Engineer: The target is a DUF2786 domain-containing protein from Rhodobacterales: MPDEAKIAELSQAIATLGPKVDPSEARRAARIAVEYPRRLAMEYGVTDPPIIHNMKVNSGLRPRGLCWHWARDMAARLNQEDFQTLELHHSIANADTTFRIEHSSIVISAQGNNMYDGLILDPWRYGGALYWGAPLQDTSYKWRPRQEVWDYKRELRAGLNPAPL

The starting binder is a nanobody: EVQLVESGGGLVQPGGSLRLSCAASGRTDSILILGWFRQAPGKGRELVASIIVIDDSLYYPDSVEGRFTISRDNAKRMVYLQMNSLRAEDTAVYYCAADALTRGGGQKIYWGQGTQVTVSS

Where do they meet?

Analyst: Numbering each chain sequentially, the site spans the target's helical I51, I52, M55, N58 and S59, loop residues including D48 and F99, and the helix around K153. Every structure and binding effect here is a computational judgment of a modelled interface, with nothing measured.

Engineer: The first step is D29R/G35T in CDR1, where D29 grazes target F99 and G35 grazes target M55. This would impair recognition. True?

Analyst: Not true; predicted recognition improves greatly, and both substitutions carry forward. R29 remains peripheral, while T35 rests against M55, plausibly filling a gap, though their effects aren't separated.

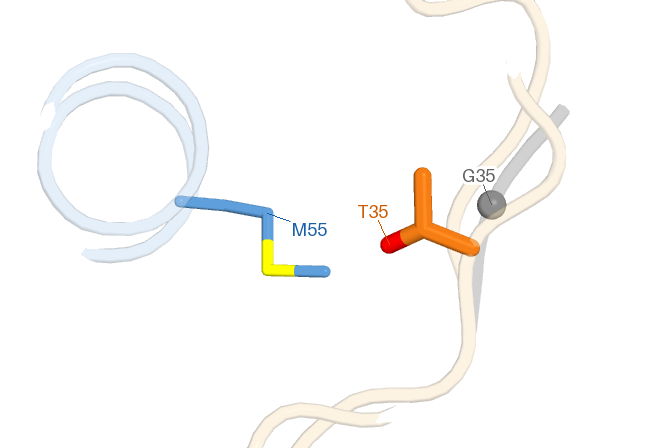
G35T beside target M55, with the old side chain gray, the new one orange and the target blue. Throughout, dashed lines are the polar contacts of just the one model drawn; the description keeps to bonds found in a majority of the models.

Engineer: CDR3's I109 lies against target M55 and S59. Describe the consequence of I109T.

Analyst: Decline, predicted to be steep. No reliable pose emerges, but smaller, polar threonine probably covers the methionine poorly. I109 stays.

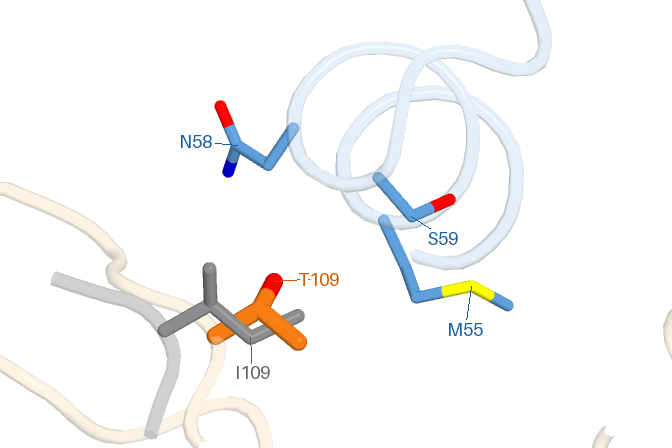
I109T with target M55, N58 and S59.

Engineer: Binder R29 skims target F99, while CDR2's Y59 hydrogen-bonds to target D48 and covers P49 and I52. Does R29N/Y59H hurt binding?

Analyst: Yes, it hurts predicted binding and is dropped. N29 settles against F99, but H59 keeps only I52, so losing D48 and P49 may outweigh that gain.

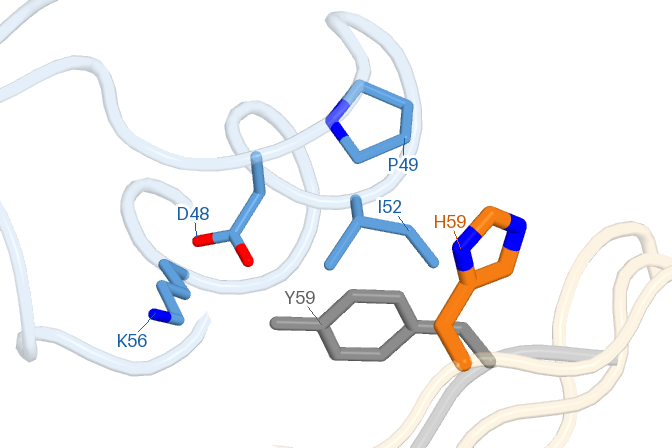
Y59H with target D48, P49, I52 and K56.

Engineer: Next is R29F/L32M in CDR1. R29 brushes target F99, and L32 sits against F99 and I101. Recognition would suffer. True?

Analyst: Not true; it is predicted to improve, making this the best design so far. F29 still only brushes F99, while M32 adds target R100. Flexible methionine may follow the loop better, but either substitution could be responsible.

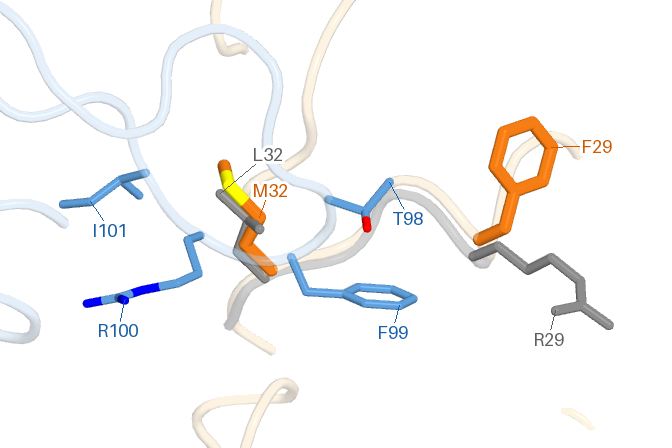
R29F/L32M with target T98, F99, R100 and I101.

Engineer: In CDR2, I54 meets target F99 and R100, and Y59 meets target D48, P49 and I52. A verdict on the effect of I54M/Y59W?

Analyst: None, essentially, in the prediction, so neither is kept. Both preserve the packing, though W59 lacks the D48 hydrogen bond. A broad aromatic face may compensate.

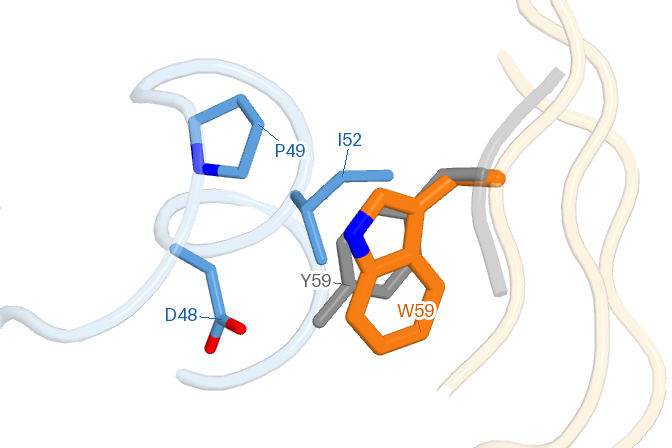
Y59W with target D48, P49 and I52.

Engineer: Binder T35 rests on target M55, and CDR3's G104 just reaches target R157. Does T35Y/G104Q hurt?

Analyst: Yes, predicted binding suffers badly, and the pair is discarded. There is no dependable pose to inspect. Tyrosine may be too bulky beside M55, although Q104 could contribute.

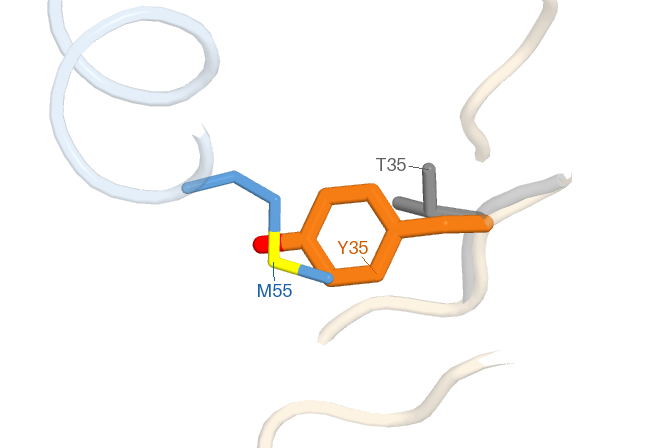
T35Y laid onto the earlier design's pose, with target M55.

Engineer: CDR3's L101 now only grazes target T97. L101K would impair recognition. True?

Analyst: Not true; predicted recognition improves greatly, giving the best design so far. K101 hydrogen-bonds to the backbone of target N94, T97 and R100, and to T97's side chain. Its charged amine probably suits a cluster of loop oxygens that leucine cannot bond with. Binder G105's backbone also gains a bond to target K153.

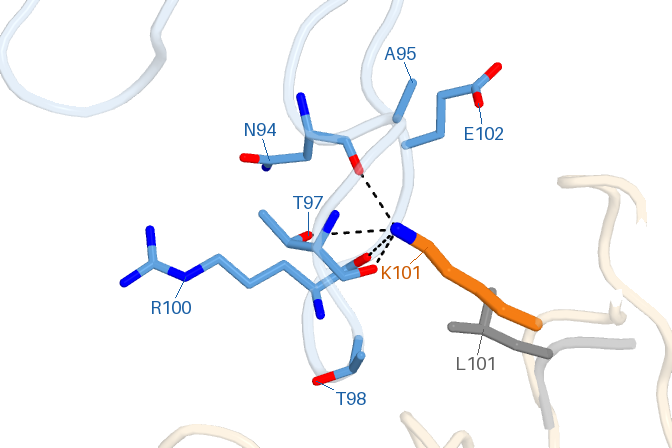
L101K with target N94, A95, T97, T98, R100 and E102.

Engineer: Binder M32 lies along target F99, R100 and I101, and CDR3's Q107 skims target N58. Sum up the effect of M32L/Q107E.

Analyst: No real predicted change, so neither is adopted. L32 contacts the same residues, suggesting either hydrophobic side chain serves. E107 hydrogen-bonds to N58, while binder K101 loses some contact with target T97.

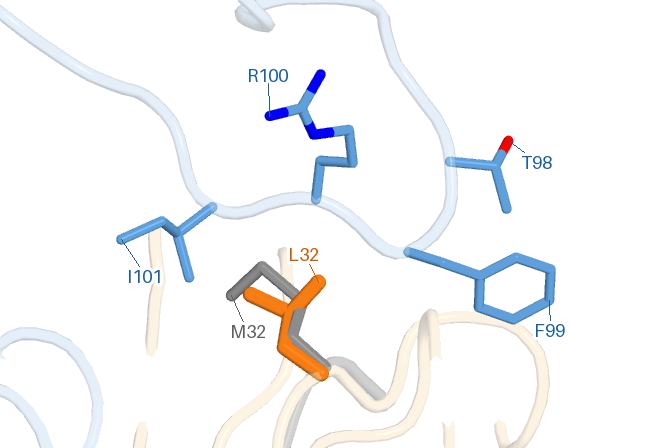
M32L with target T98, F99, R100 and I101.

Engineer: CDR1's S30 brushes target T98, and binder G105's backbone bonds to target K153. Does S30N/G105N hurt?

Analyst: Yes, predicted binding weakens, and both are dropped. N30 stays marginal. N105 trades K153 for the backbone of target A95, and binder K101 loses its bond to target T97's side chain. Glycine may let CDR3 sit more favorably.

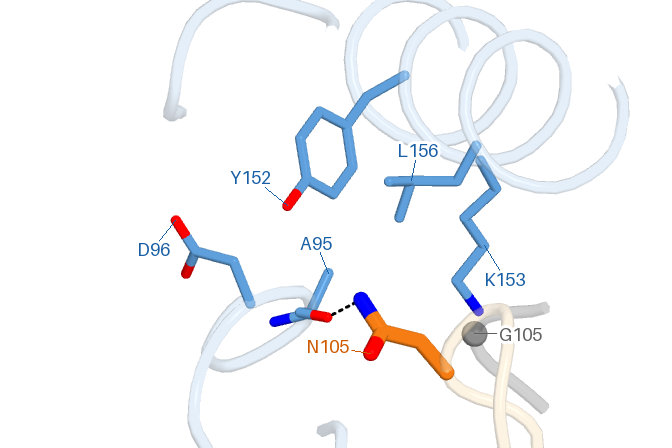
G105N with target A95, D96, Y152, K153 and L156.

Engineer: CDR1's I33 contacts target I51 and M55, and the binder's own I52, in CDR2, also meets I51. I33Y/I52Y would impair recognition. True?

Analyst: True, predicted recognition is severely impaired, so both isoleucines stay. Y33 gains a hydrogen bond to I51's backbone, but framework F37 and L47 lose contact with target M55 and K56, respectively. The larger rings may wedge the surfaces apart.

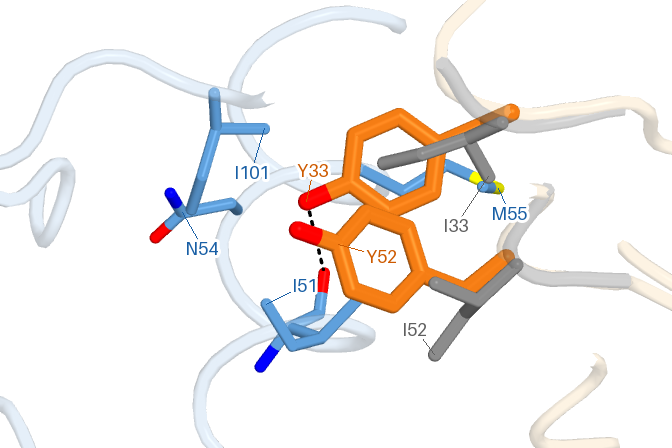
I33Y/I52Y with target I51, N54, M55 and I101.

Engineer: Binder Y59 bonds to target D48 and covers P49 and I52. A verdict on Y59L?

Analyst: Decline, a large one in the prediction, so tyrosine stays. Leucine retains P49 and I52 but loses D48 entirely. Since the tryptophan variant holds up without that hydrogen bond, the missing ring probably matters.

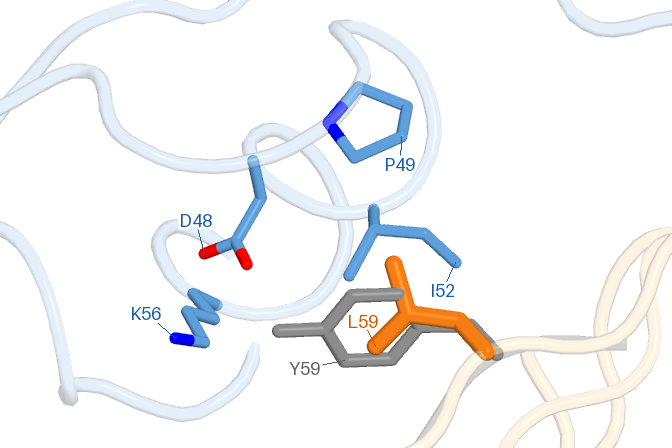
Y59L with target D48, P49, I52 and K56.

Engineer: Binder F29 skims target T98 and F99, and Y59 again meets target D48, P49 and I52. Does F29L/Y59D hurt?

Analyst: Yes, it hurts computed binding and is set aside. L29 remains peripheral. D59 packs only against I52 and brings a negative charge near D48, probably repelling it. The contacts don't explain why Y59L fares worse still.

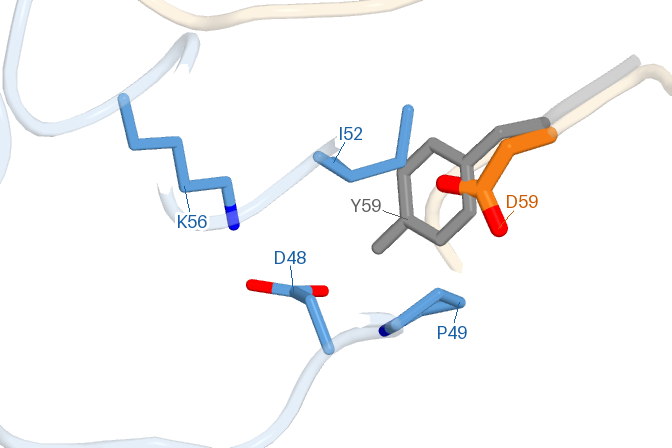
Y59D with target D48, P49, I52 and K56.

Engineer: CDR2's V53 touches target F99, and binder G104 grazes target K153, L156 and R157. V53R/G104E would impair recognition. True?

Analyst: Not true; predicted recognition stays about steady, and neither is kept. R53 still meets F99, and E104 leans on R157. Binder I33 loses target M55, perhaps offsetting any gain.

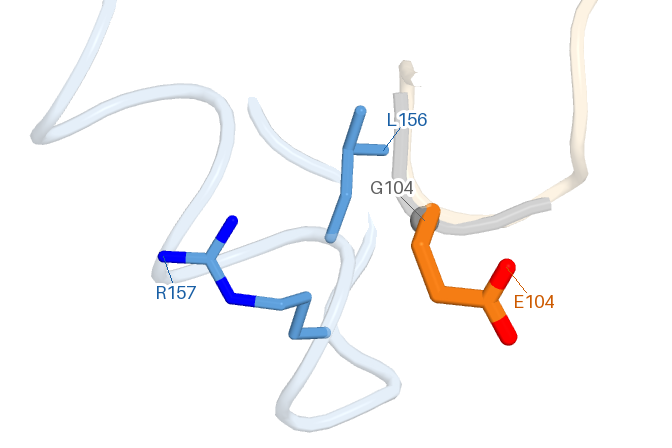
G104E with target L156 and R157.

Engineer: Binder I33 sits against target I51 and M55, and CDR3's R103 brushes target L156. The effect of I33L/R103K, briefly?

Analyst: Practically none is predicted, so the best design so far stands. Both keep their contacts, as seems reasonable for substitutions that preserve hydrophobicity and charge.

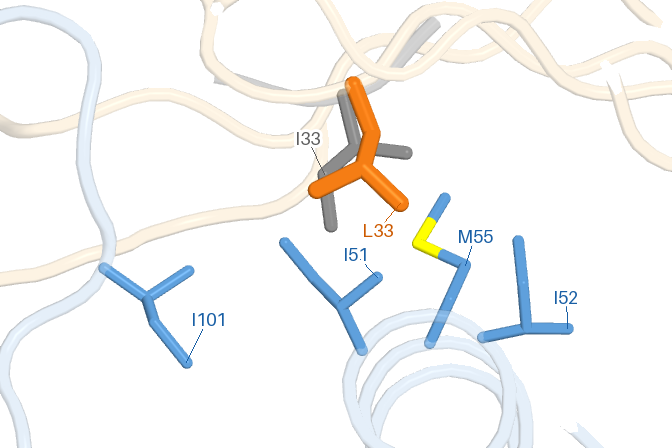
I33L with target I51, I52, M55 and I101.

Engineer: Binder T35 rests on target M55, and K101 bonds to target N94, T97 and R100. Does T35G/K101P hurt?

Analyst: Yes, predicted binding falls sharply, and the pair is rejected. G35 scarcely reaches M55, and proline, which cannot donate hydrogen bonds, makes no consistent contact. Both losses plausibly contribute.

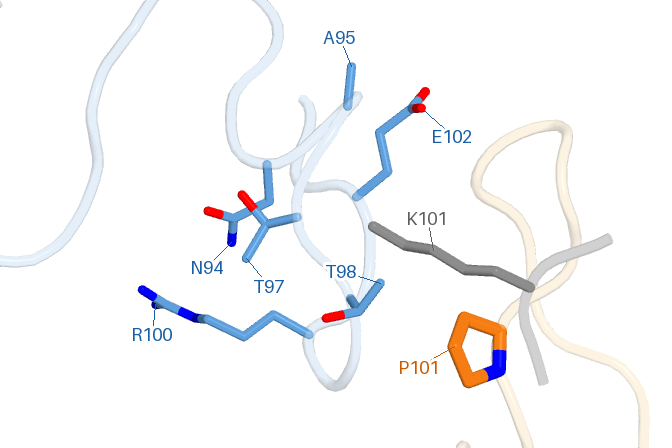
K101P with target N94, A95, T97, T98, R100 and E102.

Engineer: Which design is best overall?

Analyst: The one carrying D29F/L32M/G35T/L101K, predicted to bind far better than the start, with a confidently modelled interface: EVQLVESGGGLVQPGGSLRLSCAASGRTFSIMILTWFRQAPGKGRELVASIIVIDDSLYYPDSVEGRFTISRDNAKRMVYLQMNSLRAEDTAVYYCAADAKTRGGGQKIYWGQGTQVTVSS

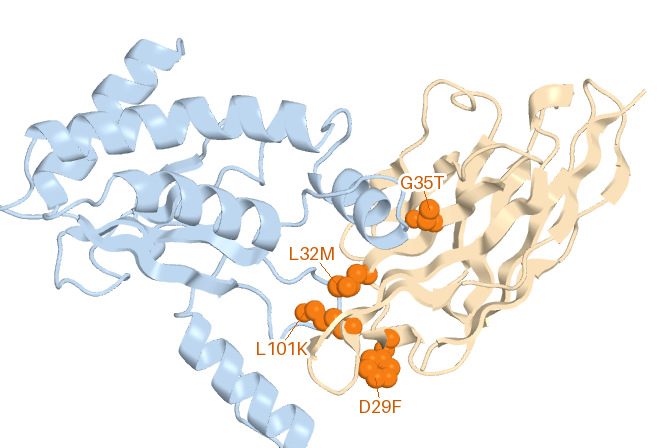
The final complex, with the target pale blue, the binder pale orange and side chains that differ from the start as orange spheres.

Engineer: What does this target want from a binder?

Analyst: The predictions favor lysine at binder position 101, bonding to the target's loop backbone, a large aromatic at 59 beside target D48 and P49, and isoleucine over threonine at 109. Single substitutions support each of these.

Paired substitutions suggest compact threonine at 35 and aliphatic side chains at 33 and 52, facing target I51 and M55, with methionine or leucine at 32 against target F99. Binder F37, L47, D99 and W111 also line the interface but are untested.

The predictions disfavor bulky rings around binder positions 33, 35 and 52, smaller or acidic residues at 59, proline at 101 and, more tentatively, replacing G105.